# Mutating a nanobody against flavodoxin

The target is flavodoxin from Bacillota.

Target sequence: MKSIIIYTTRYGCTAEVARRIQKELGDECTIIDIKKESVPLLDTFDTVILGGSIYIGKVQKEMTLFCTTNLEQLLTKKIGLYISAGAQTQEECYKELLGAFPSELHAHATTKNVLGYAFSFDKMRFFDKLIMKKIKGNAVNTATYFEERIAQFAKGITAGTTYNETSQAF

Starting nanobody, numbered sequentially rather than by an antibody scheme: QVQLQESGGGLVQPGGSLRLSCAASGSISNILAMGWYRQVPGKERELVATIFSNGATVFADSARGRFTISRGNAKNTVYLQMNNLKPEDTAVYYCWSEIFTGEVIRTWGQGTQVTVSS

Predicted starting complex, target first:
Amino acid sequence: MKSIIIYTTRYGCTAEVARRIQKELGDECTIIDIKKESVPLLDTFDTVILGGSIYIGKVQKEMTLFCTTNLEQLLTKKIGLYISAGAQTQEECYKELLGAFPSELHAHATTKNVLGYAFSFDKMRFFDKLIMKKIKGNAVNTATYFEERIAQFAKGITAGTTYNETSQAF
Amino acid sequence: QVQLQESGGGLVQPGGSLRLSCAASGSISNILAMGWYRQVPGKERELVATIFSNGATVFADSARGRFTISRGNAKNTVYLQMNNLKPEDTAVYYCWSEIFTGEVIRTWGQGTQVTVSS
């Protein structure tokens, strides 16, 4: 299996998730920050993992443009989709995941999940920022990595099925 | 936990129509997507159609233009309208759903047989 992880990041959470996925997958995994590097031709990769960071409810435009421009080719690959969520509720996190990638990729993807959470001080209302500063002493961005989800995401890519399937027929 | 109940399969002549239904029950508030796969014996399941919680739809090439997918008023029921059926559409049709509960979980129904034969 020759894989590539292509991501966008604002606070580094999505990049760290990419490194952790790479560790689970092994030596044949290339990582690309789409905002900093040109993506190599996808012809030699059988597996493409797309990672988006969420800012103000949306994935960064570079990821959206990449997905729409390359959609036909991506649909020939094994696909994993992930985000670093910005929202605080499960309902909003899954809206962020769904909105981050074209519906065709969601329908095609072998595995998808929310693999990290990045606390974004910039999104907080002014009054909420004052409260948080009193609690922590300084305004800081933080990140959470869902380690078990990352491991299961990597297993789902290598096995070719989602790891959390349930079925009455199987 | 989400449970899926399928109905509407059966025997139909080529050129005919069928409407499959799938009702979801249980913890349905976090459904990302519902849809249909089909399986011919000895082959892997293949996507037929998906409808996402935001209303977007995706169809396999074999279904595009002949099938439509829709949700019921309560949004926990999904319908697959199959028109101009062909013998190659013969398969077991499985309803499926994706649910987000802190992770993405896929759940399958028990399947309903569709047979297109003269």
């Amino acid at each position: 299996m020759k894989s590539i992880i292509i991501y966008t990041t604002r606070y580094g959470c999505t990049a760290e998730v990419a490194r952790r996925i790479q560790k689970e997958l092994g030596d044949e995994c290339t990582i690309i920050d789409i905002k900093k590097e040109s993506v190599p031709l996808l012809d030699t990769f059988d597996t493409v993992i797309l990672g988006g960071s969420i800012y103000i409810g949306k994935v960064q435009k570079e990821m959206t443009l990449f997905c729409t421009t390359n959609l036909e080719q991506l649909l020939t690959k094994k696909i994993g989709l992930y985000i670093s969520a910005g929202a605080q509720t499960q309902e909003e996190c899954y809206k962020e995941l769904l909105g981050a990638f074209p519906s065709e990729l969601h329908a095609h993807a072998t595995t998808k999940n929310v693999l990290g959470y990045a606390f974004s001080f910039d999104k907080m209302r002014f009054f909420d920022k004052l409260i948080m500063k009193k609690i922590k002493g300084n305004a800081v961005n933080t990140a959470t990595y869902f380690e078990e989800r990352i491991a299961q995401f990597a297993k789902g890519i290598t096995a070719g099925t989602t790891y959390n399937e349930t079925s009455q027929a199987f | 936990q989400v449970q899926l109940q399928e109905s509407g399969g059966g025997l139909v002549q080529p050129g005919g129509s069928l409407r499959l239904s799938c009702a979801a029950s249980g913890s349905i508030s976090n459904i990302l997507a519902m849809g249909w796969y089909r399986q011919v014996p000895g082959k892997e399941r293949e996507l037929v159609a998906t409808i996402f919680s935001n209303g977007a739809t995706v169809f396999a090439d074999s279904a595009r233009g002949r099938f439509t997918i829709s949700r019921g008023n309560a949004k926990n029921t999904v319908y697959l309208q199959m028109n101009n059926l062909k013998p190659e559409d013969t398969a077991v049709y499985y309803c499926w759903s994706e649910i987000f509960t802190g992770e993405v979980i896929r759940t399958w129904g028990q399947g309903t047989q569709v047979t297109v034969s003269s």

All structures and binding outcomes here are computed predictions, not experimental measurements.

## T50Y and N54A

Both mutations are in CDR2, where T50 only grazes target A107 and N54 rests against target L98. The variant shows greatly reduced predicted binding, so the starting design remains the current lead.

There is no reliable pose to inspect. Tyrosine may be too bulky beside target A107, or alanine may give up useful contact with target L98, but the two effects can't be separated.

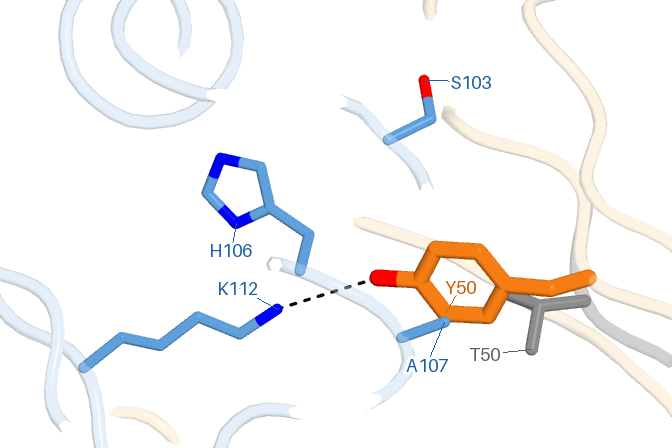
T50Y near target S103, H106, A107 and K112, with the old side chain in gray, the new one in orange and target residues in blue. Dashes in these pictures mark polar contacts in a single prediction; only those that persist from model to model count as bonds in the text.

## E98D

In CDR3, E98 forms a salt bridge with target K112. With E98D, the binder is a weaker predicted hit than the current lead, and glutamate stays.

The variant can't be placed on the target with confidence. Aspartate keeps the charge but is one methylene shorter, which suggests that reach matters here.

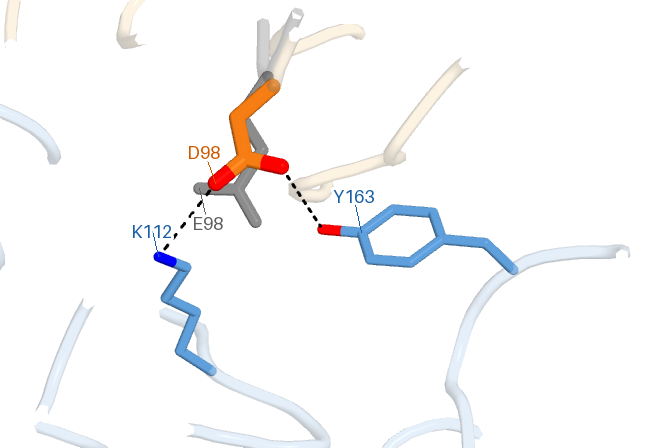
E98D, with target K112 and Y163.

## G102D and E103L

Further along CDR3, G102 makes backbone hydrogen bonds to target Q90 and R149, while E103 just brushes target N113, R149 and Y163. Together, G102D and E103L are expected to improve binding, and this variant becomes the current lead.

D102 keeps the backbone bond to target R149 and adds a salt bridge to it. L103 lies against target R149 and Q152. Binder T101 now supplies a backbone bond to target Q90, and binder L32 reaches target L98. The pair probably puts the negative charge where the arginine can use it, while leucine covers the aliphatic parts of long polar side chains. Neither mutation can take the credit alone.

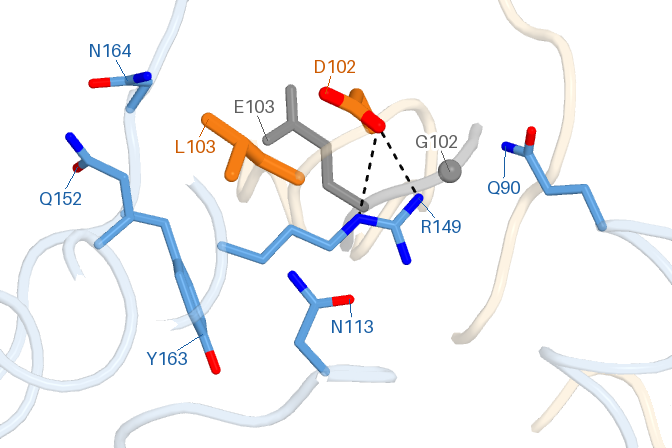
G102D and E103L, with target Q90, N113, R149 and Q152.

## R106Y

R106 in CDR3 donates a hydrogen bond to the backbone of target A109, in a loop. The thing to know about R106Y is that it weakens the predicted interaction, so it is dropped.

Y106 settles against target N164 instead. Binder S53 gains a hydrogen bond to target Y94, but binder T101 loses its bond to target Q90. Arginine's long, flexible donor likely suits the loop backbone better than a rigid ring does.

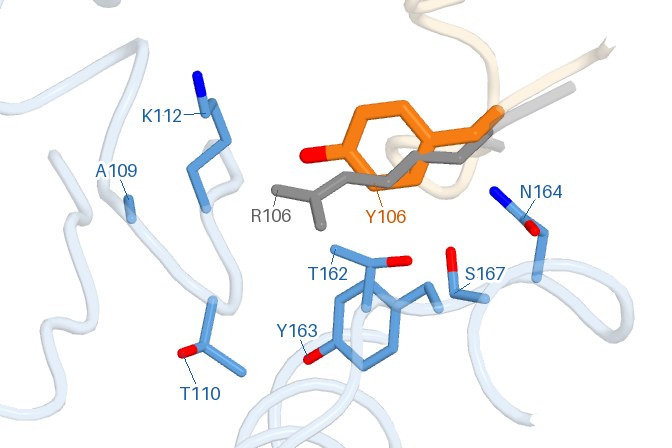
R106Y, with target A109, T110, K112 and N164.

## N30T

N30 in CDR1 leans on target Y94. After N30T, computed binding is on par with that of the current lead, which keeps N30.

Threonine hardly reaches target Y94. Since loosening this contact makes little difference, position 30 is probably peripheral.

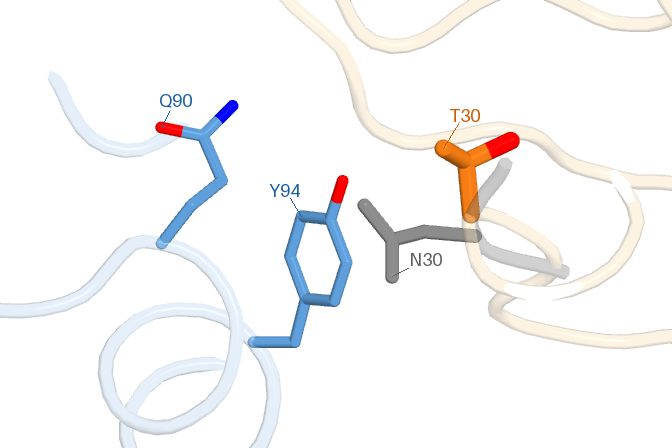
N30T, with target Q90 and Y94.

## L32Y

L32, also in CDR1, sits against target L98 on a helix. L32Y yields a binder predicted to grip the target less firmly than the current lead does, and it is not kept.

Y32 contacts target L98 and K112 and hydrogen-bonds to target H106. Its neighbors adjust: binder F100 trades target V114 for L97 and K112, binder V104 leaves target K112, and binder T101 loses its bond to target Q90. The contacts don't clearly explain the decline, though partly burying a hydroxyl may cost more than its hydrogen bond repays.

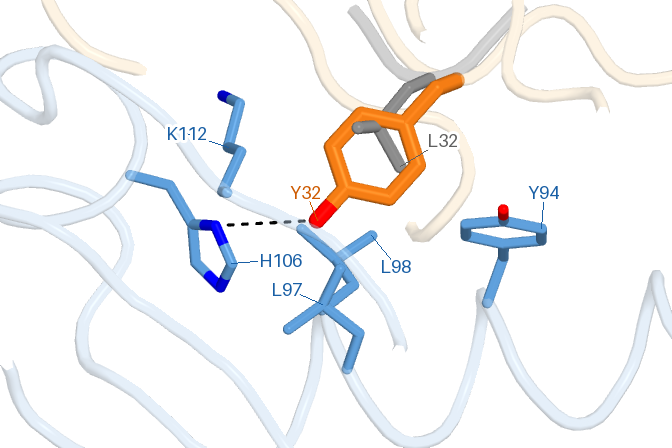
L32Y, with target Y94, L97, L98, H106 and K112.

## L32F

The same leucine, against target L98, now becomes phenylalanine. The L32F variant shows improved predicted binding and takes over as the current lead.

F32 spans target L98, H106 and K112, and binder N54 regains contact with target L98. The gain comes even though binder F100 leaves target V114 and binder R106 loses its bond to target A109. Tyrosine reaches the same residues and differs only by its hydroxyl, so this patch seems to favor a ring without a polar tip.

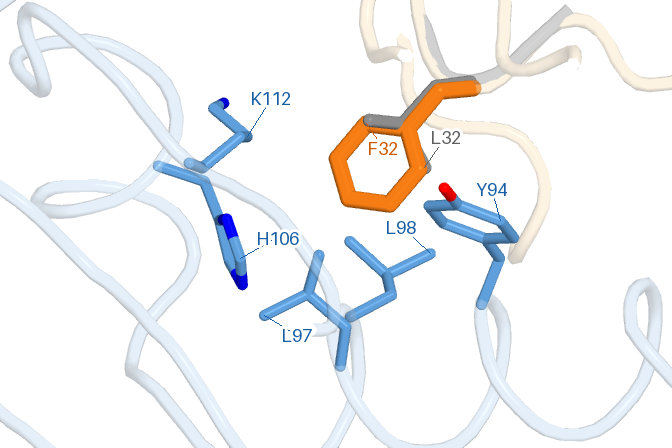
L32F, with target Y94, L97, L98, H106 and K112.

## F52M and V104F

F52 in CDR2 covers target L98, S103, H106 and A107, and V104 in CDR3 touches target N113. With F52M and V104F, the binder is a stronger predicted hit than the current lead, and both mutations carry forward.

M52 covers the same residues as before. F104 lies across target T111 and K112 on a strand and makes a backbone hydrogen bond to target Q152. Binder D102 gains a backbone bond to target N113 and binder R106 recovers target A109, while binder T101 lets go of target Q90. The contact changes hint at a better-seated CDR3, but neither mutation is tested alone.

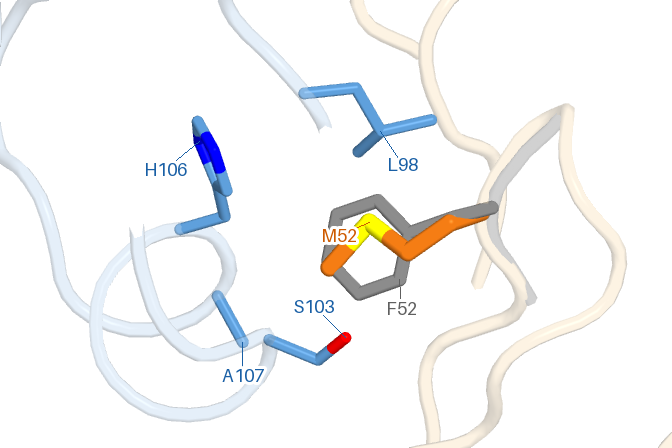
F52M, with target L98, S103, H106 and A107.

## E98G and F104S

This variant changes two CDR3 residues that meet target K112: E98, its salt-bridge partner, and F104, which also contacts target T111 and Q152. E98G with F104S is expected to weaken binding severely, and the current lead stands.

No dependable pose emerges. Glycine removes the charge and serine removes the ring, which plausibly strips away much of the hold on the strand, although each one's share is unknown.

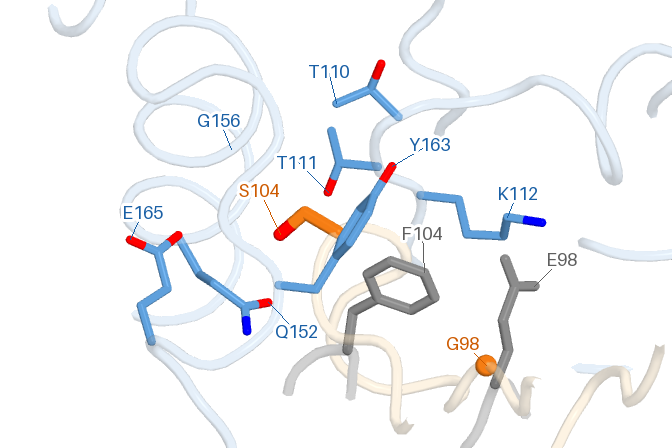
E98G and F104S laid onto the earlier design's pose, with target T111, K112 and Q152.

## E98D and F100Y

E98 pairs with target K112, and its CDR3 neighbor F100 nestles among target Y94, L97, K112 and N113. Combining E98D with F100Y greatly weakens the modelled interaction, so neither is kept.

The binder shifts on the target. D98 still forms the salt bridge, but Y100 retains only target Y94. Binder F104 moves from target T111 toward Y94 and N113, and the hydrogen bonds from binder D102 to target N113 and binder R106 to target A109 disappear. A shorter acid and an added hydroxyl may together displace the loop. E98D is already unfavorable alone in the starting design, so the part F100Y plays is uncertain.

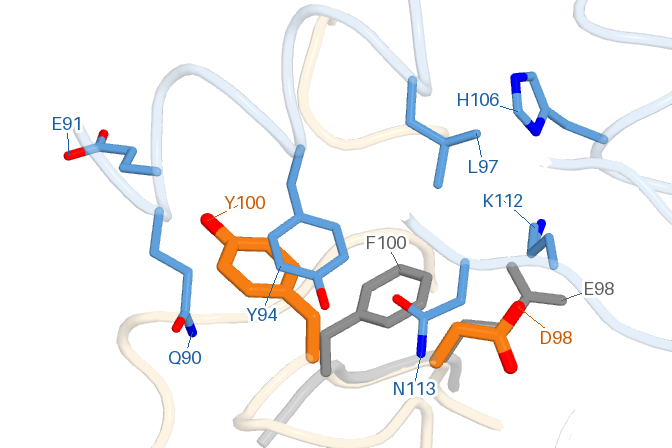
E98D and F100Y, with target Y94, L97, K112 and N113.

## F32L and D102N

In the current lead, F32 of CDR1 contacts target L97, L98, H106 and K112. D102 of CDR3 makes backbone bonds to target N113 and R149 and a salt bridge with the latter, but sits near the like charge of target E148. After F32L and D102N, predicted binding is far worse than that of the current lead, and both are discarded.

L32 reaches only target Y94 and L98. N102 still hydrogen-bonds to target R149 but cannot form a salt bridge. Any relief from repulsion by target E148 appears to be outweighed by losing the ring and the charge pair together.

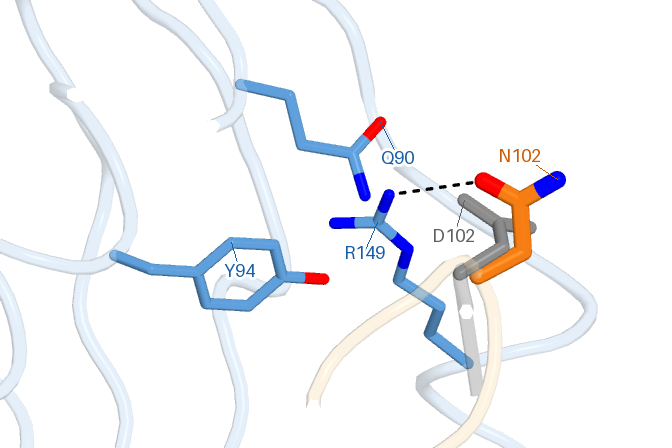
D102N, with target Q90, Y94 and R149.

## F104W

F104 in CDR3 lies on target T111 and K112, with a backbone bond to target Q152. F104W yields a binder expected to hold the target about as firmly as the current lead, which keeps phenylalanine.

W104 preserves those contacts and extends to target T110. Binder R106 loses its hydrogen bonds to the backbone of target A109 and T110, though it also escapes the like charge of target K112. The site seems to have room for a larger ring, with gains and losses roughly cancelling.

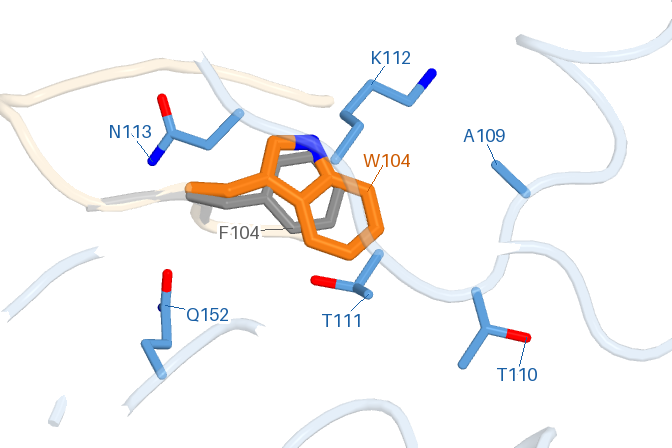
F104W, with target T110, T111, K112 and Q152.

## E98Y

Here tyrosine replaces the CDR3 glutamate that pairs with target K112. The E98Y variant shows sharply reduced predicted binding and is set aside.

Its placement is too uncertain to read contacts from. A bulky, neutral ring can't form the salt bridge and may crowd the site. Along with the aspartate and glycine variants, this suggests that position 98 needs both the charge and the length of glutamate.

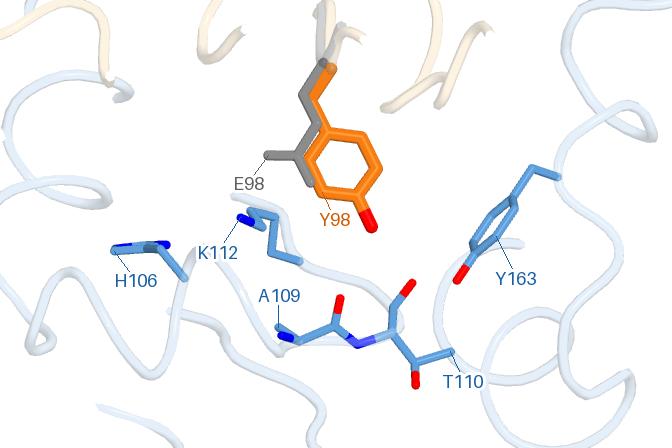
E98Y laid onto the earlier design's pose, with target H106, A109, T110 and K112.

## F100N

F100 in CDR3 fills the space among target Y94, L97, K112 and N113. The binder with F100N is a weaker predicted hit than the current lead, so phenylalanine stays.

N100 touches only target Y94. Binder F104 also drifts toward that tyrosine, losing target T111 and its backbone bond to target Q152. A small polar amide likely can't bridge helix and strand as the ring does, leaving the rest of CDR3 less well positioned.

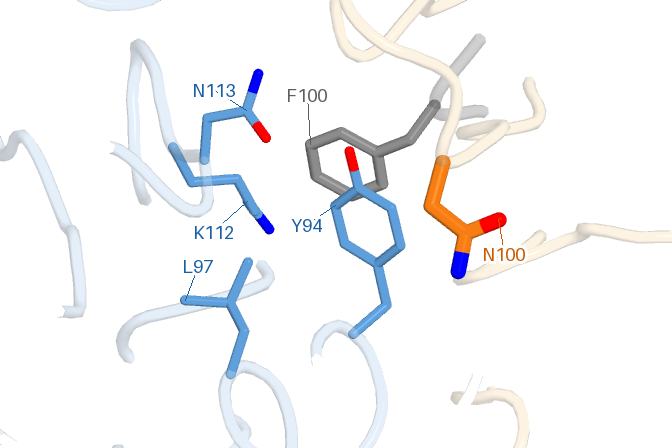
F100N, with target Y94, L97, K112 and N113.

## F32V and N54D

F32 in CDR1 spans target L97, L98, H106 and K112, and N54 in CDR2 also touches target L98. F32V with N54D is expected to weaken binding by a large margin, leaving the current lead in place.

V32 contacts target Y94 instead and makes a backbone bond to it. D54 stays on target L98, placing a charge against a hydrophobic side chain. Binder F100 slides toward target Q90 and away from target L97, K112 and N113. Valine is probably too small for the patch, but the aspartate may contribute too.

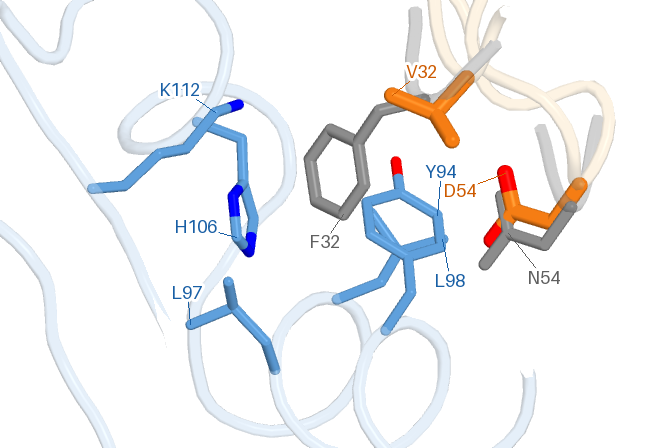
F32V and N54D, with target Y94, L97, L98, H106 and K112.

## F100M and L103V

Within CDR3, F100 contacts target Y94, L97, K112 and N113, while L103 lies along a helix at target E148, R149 and Q152. The upshot of F100M with L103V is a weaker predicted interaction, and the pair is not adopted.

M100 loses target L97, and V103 keeps only target Q152. Binder T101 gains backbone bonds to target Y94 and N113, but those from binder D102 to target R149 and binder F104 to target Q152 are lost. Both replacements are hydrophobic, so size and shape likely matter at one or both positions.

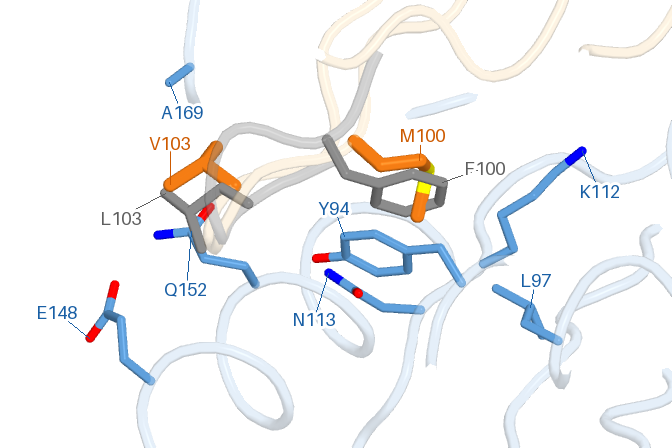
F100M and L103V, with target Y94, L97, K112, N113, E148 and Q152.

## What this target wants from a binder

The best design overall carries L32F, F52M, G102D, E103L and V104F. It is predicted to bind far better than the starting nanobody, with a confidently modelled interface.

Final sequence: QVQLQESGGGLVQPGGSLRLSCAASGSISNIFAMGWYRQVPGKERELVATIMSNGATVFADSARGRFTISRGNAKNTVYLQMNNLKPEDTAVYYCWSEIFTDLFIRTWGQGTQVTVSS

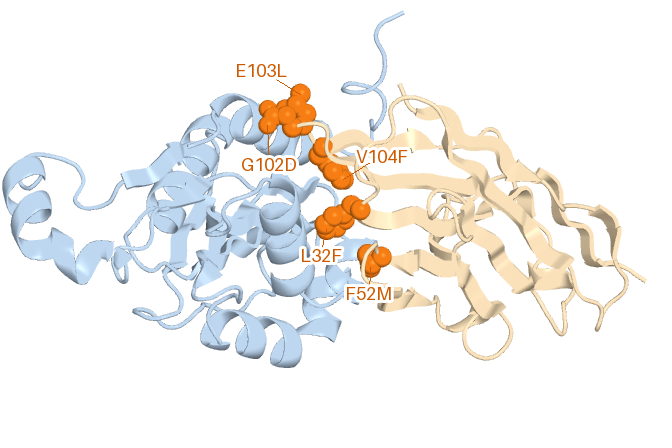
The whole final complex, with the target in pale blue, the binder in pale orange and side chains that differ from the start as orange spheres.

The predictions favor a binder built around target K112, with glutamate at binder position 98 for the salt bridge and aromatic rings nearby. Phenylalanine is preferred at binder positions 32 and 100, against the helical patch of target Y94, L97 and L98. At binder position 104, phenylalanine and tryptophan do about equally well on the strand.

Around that core, the predictions favor binder D102 and L103 as a pair against target R149 and its neighbors, and binder R106 for the backbone of target A109 and T110. In CDR2, M52, N54 and V58 together cover target L98, S103, E104, H106 and A107, though their individual value is untested. Binder position 30 accepts asparagine or threonine.

They disfavor shortening or neutralizing binder E98, and placing tyrosine at binder position 32 or 106 or asparagine at 100. Smaller side chains at binder positions 32, 103 and 104, a neutral 102, tyrosine or methionine at 100, tyrosine at 50, and alanine or aspartate at 54 also look worth avoiding, although those setbacks come from paired mutations.